# A minibinder against a Cro/CI family transcriptional regulator

The binder covers a small surface of a Cro/CI family transcriptional regulator: the end of one helix, the loop that follows it, and an arginine from another helix. The patch is rich in positive charge, with a glutamine and a tyrosine among its basic side chains.

Target sequence: MGLLEYIRPMTSEQLEAFAFGCGTTPGQIKQVAYGRRASAELAIRIDIASGAAVTCEDIRPDVDWGYLRNSNDSNKAA

Starting binder, 90 residues: MSPSKKIKKLAKKLKKKLKKFGGDLARALKILKKVLKGDYSLKDAEEMIAIVNKLAKIMPEEAQEDVSEILNILIEIHELMEEEEAEAAQ

Co-folded model of the target and the binder:
């Protein structure tokens, strides 16, 4: 789900609480929802705070999340 | 290759990128003129936001606060335009 779609039904209070949970401001969340590039850290925080309704892949599709998720398996000492 | 040949090659590449940057800005200002005349739609706000997001990727860190201010203004304009469309649909 897109971030703009996710936050659109929110009240100002709900958006503020969501942004606080992400470690940022309502303004920054809106800017990201309107297409501003977020850091990978913020993308992860949005994924967590939204309960994966908005994934880090949705926010930063340019990052190879599959590599990062599987790096422990790829780098495991057998 | 001589430094002067490298400089010329880089200058041609730079000219192309600067010309694209200037064109994007000119387009955003053209849309803004339309909005100031009262001739606007949601697509106009969306296009201005898209242009600013594109330019933001190449702006230095020192400009990012100004970019944030511009985006905040454009987002508010977009939200107001959405409110107008919703009221008109009643």
């Amino acid at each position: 789900m897109g971030l703009l779609e996710y936050i659109r039904p929110m009240t100002s209070e709900q958006l503020e609480a969501f942004a606080f949970g992400c470690g940022t401001t309502p303004g920054q969340i809106k800017q990201v929802a309107y297409g501003r590039r977020a850091s990978a850290e913020l993308a992860i925080r949005i994924d967590i705070a939204s309960g994966a309704a908005v994934t880090c892949e949705d926010i930063r599709p340019d990052v190879d999340w599959g590599y990062l998720r599987n790096s422990n398996d790829s780098n495991k000492a057998a | 290759m001589s430094p002067s040949k490298k400089i010329k090659k880089l200058a041609k590449k730079l000219k192309k990128k600067l010309k694209k940057f200037g064109g994007d800005l000119a387009r955003a200002l053209k849309i803004l003129k339309k909005v100031l005349k009262g001739d606007y739609s949601l697509k106009d706000a969306e296009e201005m936001i898209a242009i600013v997001n594109k330019l933001a990727k190449i702006m230095p860190e020192e400009a990012q606060e100004d970019v944030s201010e511009i985006l905040n203004i454009l987002i508010e304009i977009h939200e107001l335009m959405e409110e107008e469309e919703a009221e008109a649909a009643q």

All structures and effects described here come from computation and not from experiment.

On binder helix 3, I49 rests against target Y34, while N53 lies along the target loop. Binder helix 4 supplies the rest: Q64, S68 and N72 form hydrogen bonds around target Q31 and R36, L71 and I75 provide nonpolar packing, and H78 meets target Y34. Farther along, binder E79 and E82 form salt bridges with target K30 and R8, respectively.

Each step makes one or two replacements in the running best, which at first is the starting binder.

## Around target Q31, Y34 and R36

Step 1 makes two replacements, S68A and H78W. Binder S68 hydrogen-bonds to target Q31 and R36, and H78 both packs against and hydrogen-bonds to target Y34. The predicted outcome for binding is a large decline. No reliable bound arrangement emerges. The missing hydroxyl or the bulk of tryptophan could be responsible, and the pair does not separate them.

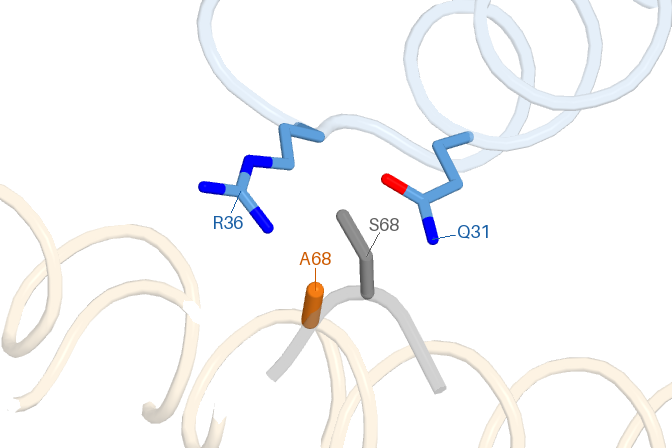
S68A beside target Q31 and R36, with the old side chain in gray, the new one in orange and target residues in blue. The close-ups each come from a single predicted structure, whose polar contacts are dashed; the text counts only contacts that most of the models share.

Step 2 pairs G38A with Q64P. Binder G38 sits in a loop with no lasting target contact, while Q64 hydrogen-bonds to target R36. If both are applied, binding is expected to stay about flat. Neither new residue holds a contact, and the binder shifts: its V52 and A56 settle against target Y34, A56 also meets target G35, and N53 loses its bonds to the target backbone. The new packing may offset the lost bonds. The running best is unchanged.

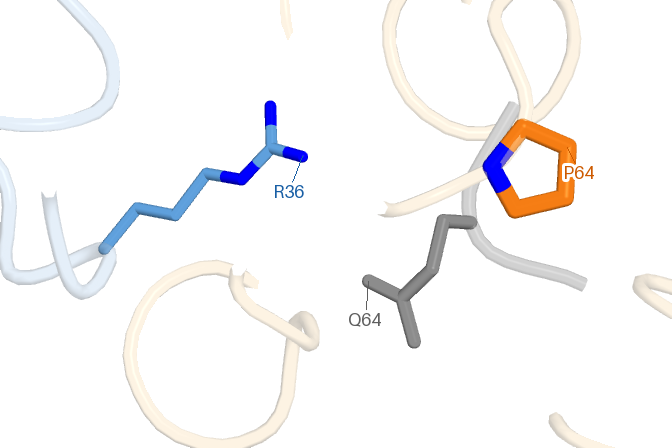
Q64P near target R36.

Step 3 is I75Y, at an isoleucine that nestles against target K30, Q31 and Y34. What it produces in the model is far weaker binding. The variant cannot be placed with confidence, and a likely reason is that the space among these three residues does not accommodate a long aromatic side chain.

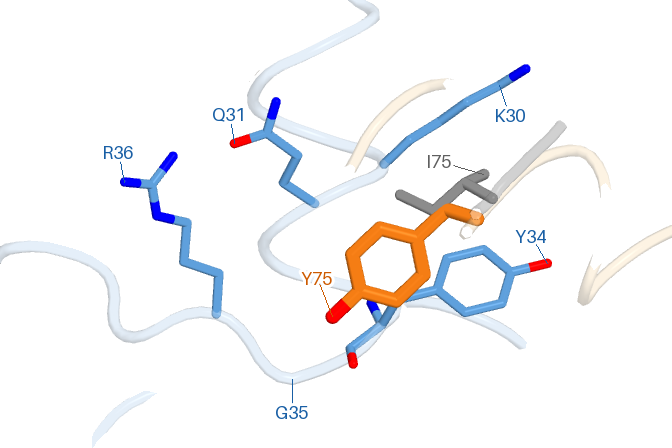
I75Y laid onto the earlier design's pose, with target K30, Q31, Y34, G35 and R36.

Step 4 introduces Q64K and V67L. Binder Q64 hydrogen-bonds to target R36, which V67 only grazes. The computed outcome is a decline in binding, with no dependable structure of the complex. Lysine may be repelled by the arginine, although the leucine could also contribute.

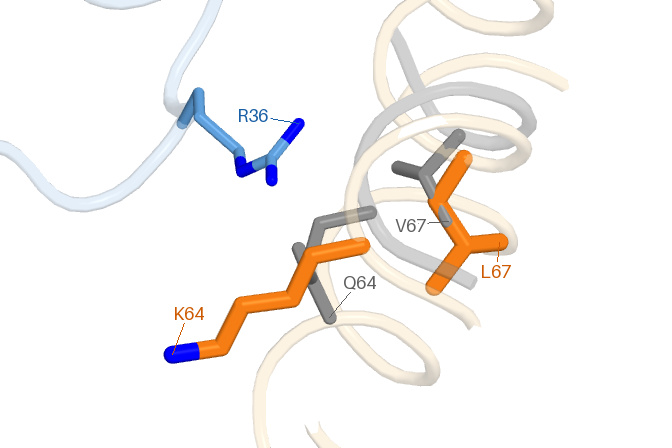
Q64K and V67L around target R36.

Step 5 tests N53S. Binder N53 hydrogen-bonds to the backbone of target Y34 and R36 and lies against G35 and R36. With serine in its place, predicted binding goes down sharply. The bound position becomes uncertain; serine is probably too short to span the loop backbone as the asparagine amide does.

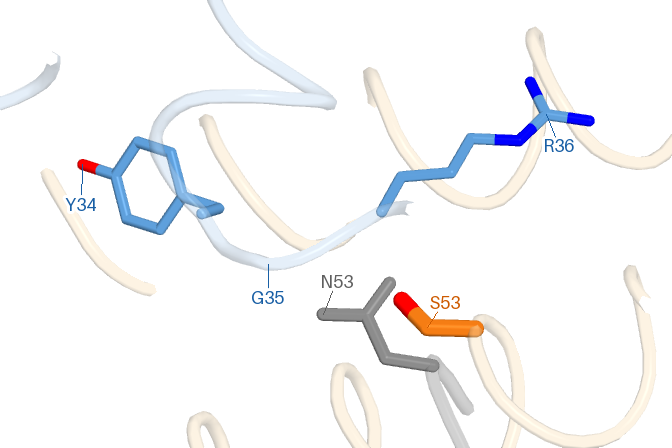
N53S alongside target Y34, G35 and R36.

Step 6 combines K57E and H78F. Binder K57, on helix 3, has no persistent partner, and H78 packs and hydrogen-bonds at target Y34. What the pair produces is tighter predicted binding. F78 keeps the packing, binder E79 gains a hydrogen bond to target Y34, and E57 brushes target R37. Trading a positive charge for a negative one plausibly suits this basic surface, but neither replacement can be credited alone. Both enter the running best.

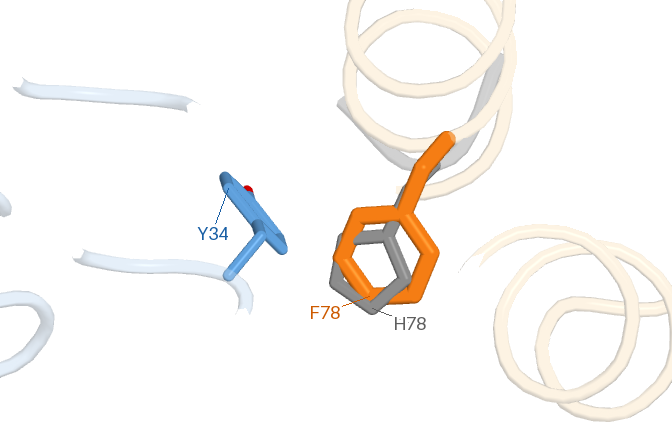
H78F next to target Y34.

## The nonpolar center and its polar flanks

Step 7 brings two aspartates into the binder, Q64D and I75D. The glutamine bonds to target R36, and the isoleucine covers target K30, Q31 and Y34. The outcome is a steep decline in modelled binding, and no convincing complex forms. Putting a short, charged side chain into a packing site is the likelier cost, though it is not isolated.

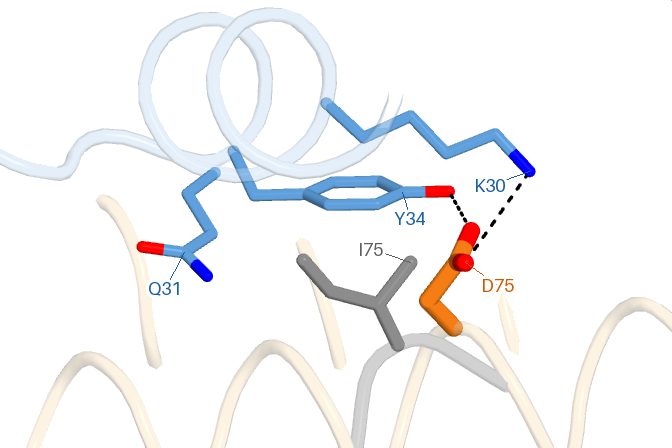
I75D among target K30, Q31 and Y34.

Step 8 joins S68A to E79R. Binder S68 bonds to target Q31 and R36, while E79 pairs with target K30 and hydrogen-bonds to Y34. If these are applied, binding is predicted to fall a long way. The model finds no trustworthy placement. Arginine would face a like charge in K30, perhaps compounding any cost of the alanine.

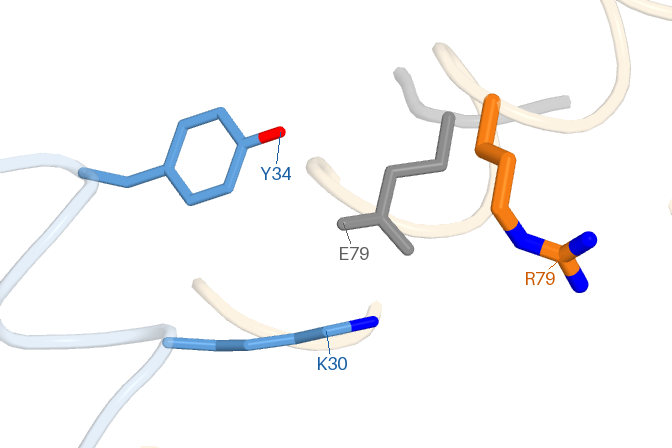
E79R superimposed on the earlier design's pose, with target K30 and Y34.

Step 9 tries N72D and E79Y. Binder N72 hydrogen-bonds to target Q31, and E79 engages target K30 and Y34. These replacements produce much weaker computed binding, leaving the new contacts unresolved. Tyrosine cannot form the salt bridge, and the aspartate side chain lacks asparagine's hydrogen-bond donor, so either may matter.

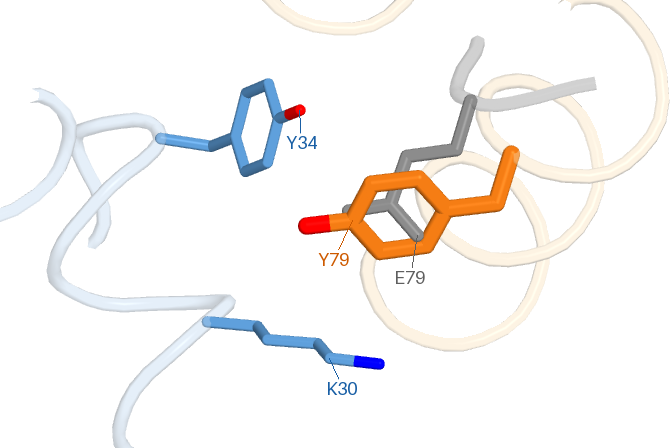
E79Y near target K30 and Y34.

Step 10 changes the binder by N53F and Q64A. N53 follows the target backbone from Y34 to R36, and Q64 bonds to that same arginine. The expected outcome for binding is a large decline. No bound geometry is well supported. Both amides disappear at once, and the phenyl ring may also crowd the loop.

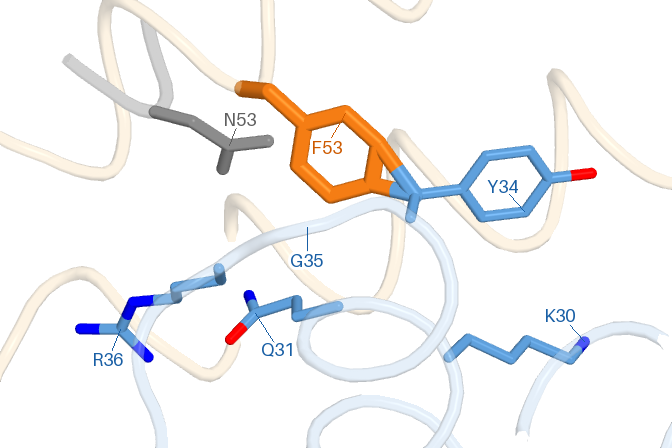
N53F with target K30, Q31, Y34, G35 and R36.

Step 11 involves I75L and E82D. Binder I75 sits against target K30, Q31 and Y34, and E82 pairs with target R8. With both applied, predicted binding goes down. Leucine touches the same three residues, but D82 loses hold of R8, and binder E79 loses its bond to Y34. Aspartate's shorter reach or leucine's different branching could explain the drop.

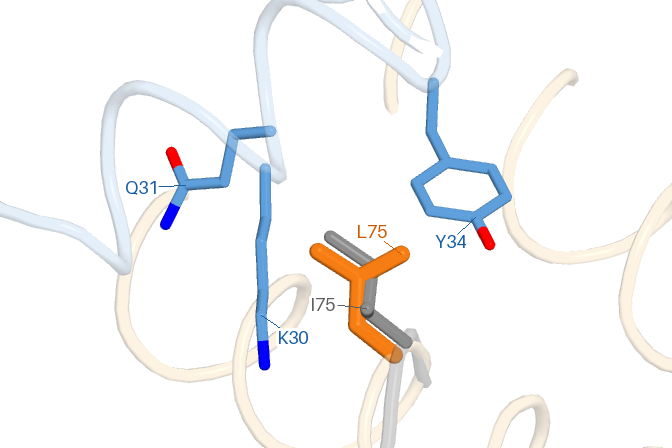
I75L against target K30, Q31 and Y34.

Step 12 applies E79V and E82D to the glutamates that bridge to target K30 and R8, the first of which also bonds to Y34. What this produces is far weaker modelled binding, without a credible docked structure. Removing one acid and shortening the other probably loosens this end of helix 4 from the target.

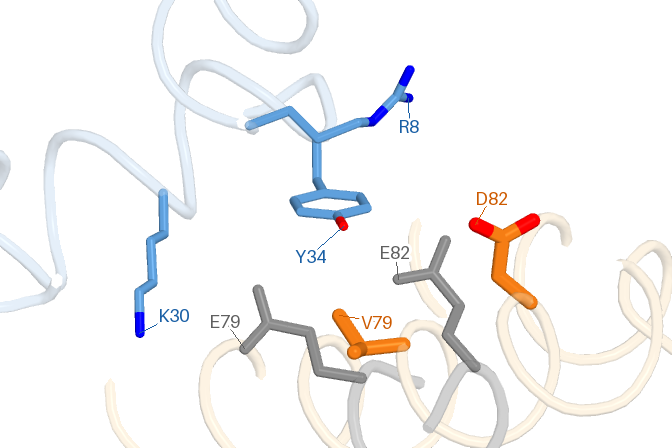
E79V and E82D with target R8, K30 and Y34.

Step 13 makes the replacements E57I and I75E. Binder E57 lightly touches target R37, while I75 fits against target K30, Q31 and Y34. The predicted outcome is a severe decline in binding, and the contacts cannot be assigned. Glutamate may be a poor substitute for nonpolar packing even beside a lysine, and the acid near R37 is lost too.

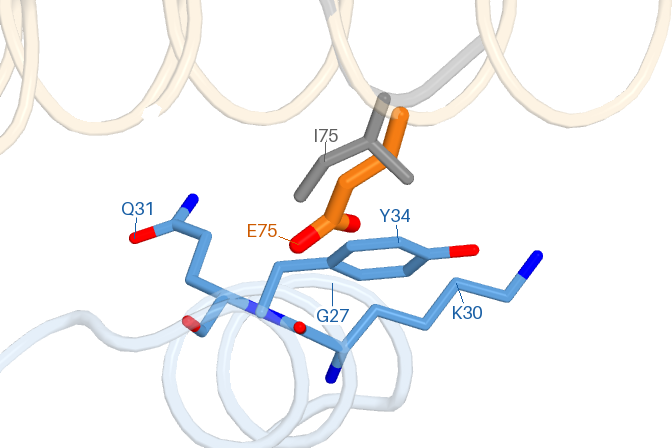
I75E overlaid on the earlier design's pose, with target G27, K30, Q31 and Y34.

Step 14 couples A56L with E79L. Binder A56 just reaches target R36, and E79 holds target K30 and Y34. If both become leucine, binding is expected to drop greatly. The complex is poorly defined. Crowding at position 56, loss of the salt bridge, or both could be the cause. The running best remains that of step 6.

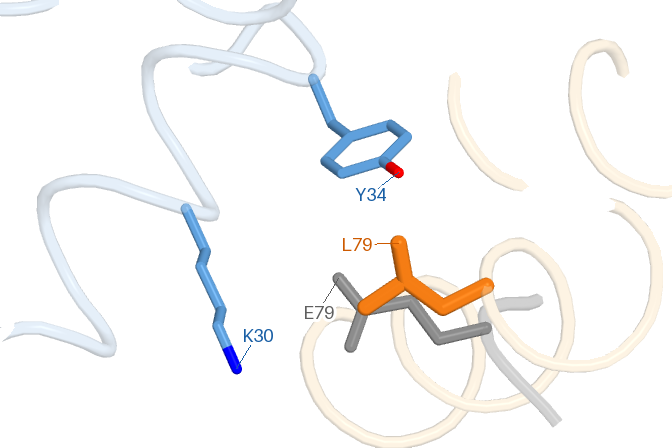
E79L beside target K30 and Y34.

## The target helix and its adjoining loop

Step 15 consists of V67I and N72T. Binder V67 skims target R36, and N72 hydrogen-bonds to target Q31. What they produce is tighter computed binding. T72 keeps the bond to Q31, and I67 still only skims R36, so the contacts do not explain the gain. Both replacements are carried into the running best.

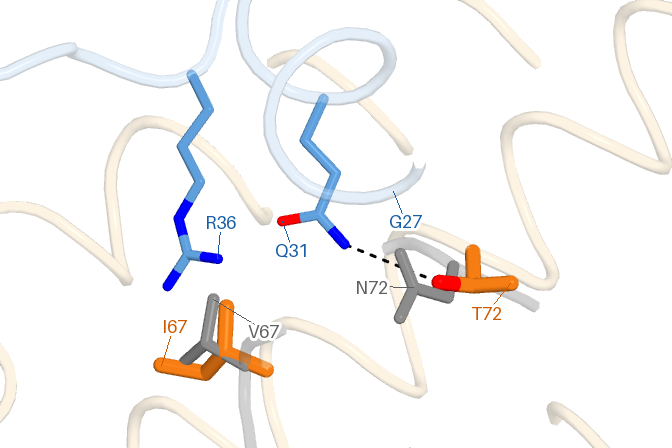
N72T and V67I with target G27, Q31 and R36.

Step 16 introduces A56G and I75L. The alanine has a marginal contact with target R36, and the isoleucine presses against target K30, Q31 and Y34. The outcome for predicted binding is a decline. L75 retains those partners, but G56 has none. Binder I49 and E79 lose their contacts with target Y34, and N53 its bond to the target R36 backbone. Glycine may loosen helix 3, or leucine may subtly alter the fit; both variants containing L75 lack the E79 hydrogen bond.

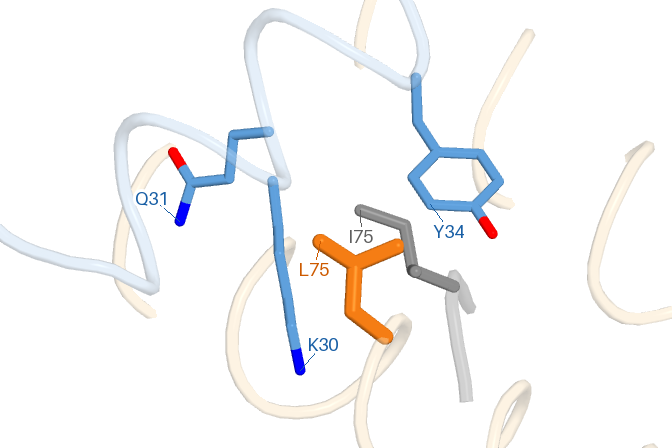
I75L amid target K30, Q31 and Y34.

Step 17 is S68Y. The serine hydrogen-bonds to target Q31 and R36 through its side chain, and to Q31 through its backbone. If tyrosine takes over, modelled binding stays roughly level. Y68 keeps the backbone bond and lies against target G27 and Q31. This packing may compensate for the lost side-chain bonds in a way that alanine could not. The running best keeps serine.

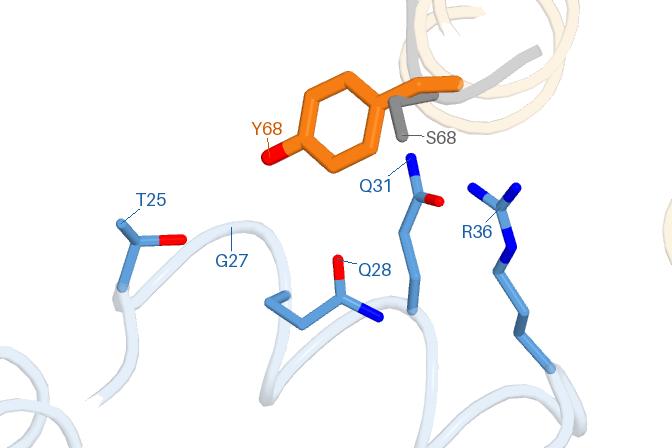
S68Y with target T25, G27, Q28, Q31 and R36.

Step 18 tests F78A, where the binder's phenyl ring leans on target Y34. What it produces is tighter predicted binding. A78 hardly reaches Y34, and two hydrogen bonds disappear, from binder E79 to target Y34 and from binder N53 to the target R36 backbone. The contacts do not account for the improvement. Alanine may relieve crowding or stabilize the helix, which would also fit the tryptophan result in step 1. A78 joins the running best.

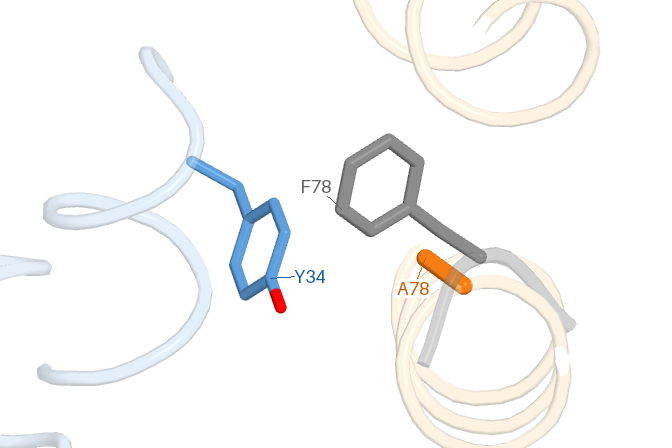
F78A opposite target Y34.

Step 19 alters the binder with N53T and E82D. N53 now bonds to the backbone of target Y34 and rests on G35 and R36, while E82 pairs with target R8. The computed outcome for binding is a decline. D82 keeps the salt bridge this time, whereas T53 loses the backbone bond and only grazes G35 and R36. That points toward threonine as the cause, without clearing the aspartate. Neither is kept.

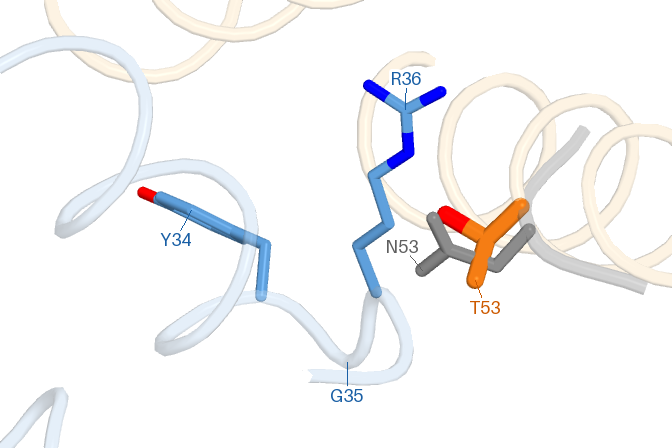
N53T beside target Y34, G35 and R36.

## The whole interface

The best design overall is that of step 18. It carries K57E, V67I, N72T and H78A relative to the start, and its predicted binding is far better, with a confidently modelled interface.

Final binder: MSPSKKIKKLAKKLKKKLKKFGGDLARALKILKKVLKGDYSLKDAEEMIAIVNKLAEIMPEEAQEDISEILTILIEIAELMEEEEAEAAQ

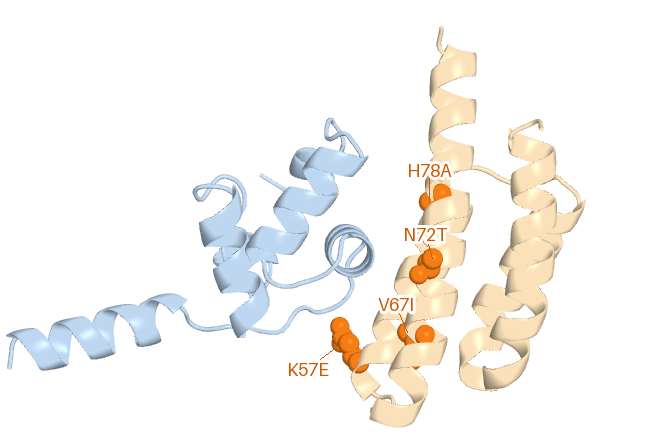
The final complex, with the target in pale blue, the binder in pale orange and side chains that differ from the start as orange spheres.

The predictions favor a compact nonpolar center, with binder I75 against target K30, Q31 and Y34, supported by I49 and L71, neither of which is varied. They also favor asparagine at binder position 53 to bond with the target backbone. Single replacements argue against tyrosine at 75 and serine at 53, and every other alternative at those positions fares worse as part of a pair.

Around this center, the favored binder offers hydrogen-bonding side chains: Q64 and S68 toward target R36, and T72 toward target Q31. There is some latitude where new packing appears, as with tyrosine at 68 or the variant with proline at 64. Alanine is preferred over phenylalanine at 78, and isoleucine is accommodated at 67.

At the edges, the predictions favor glutamates facing the target's positive charges: binder E57 near target R37, E79 at K30 and E82 at R8. The evidence here comes from paired replacements, but it suggests avoiding loss of the acid at 79, a shorter acid at 82, positive charge at 64 or 79, and an acid in the packing site at 75.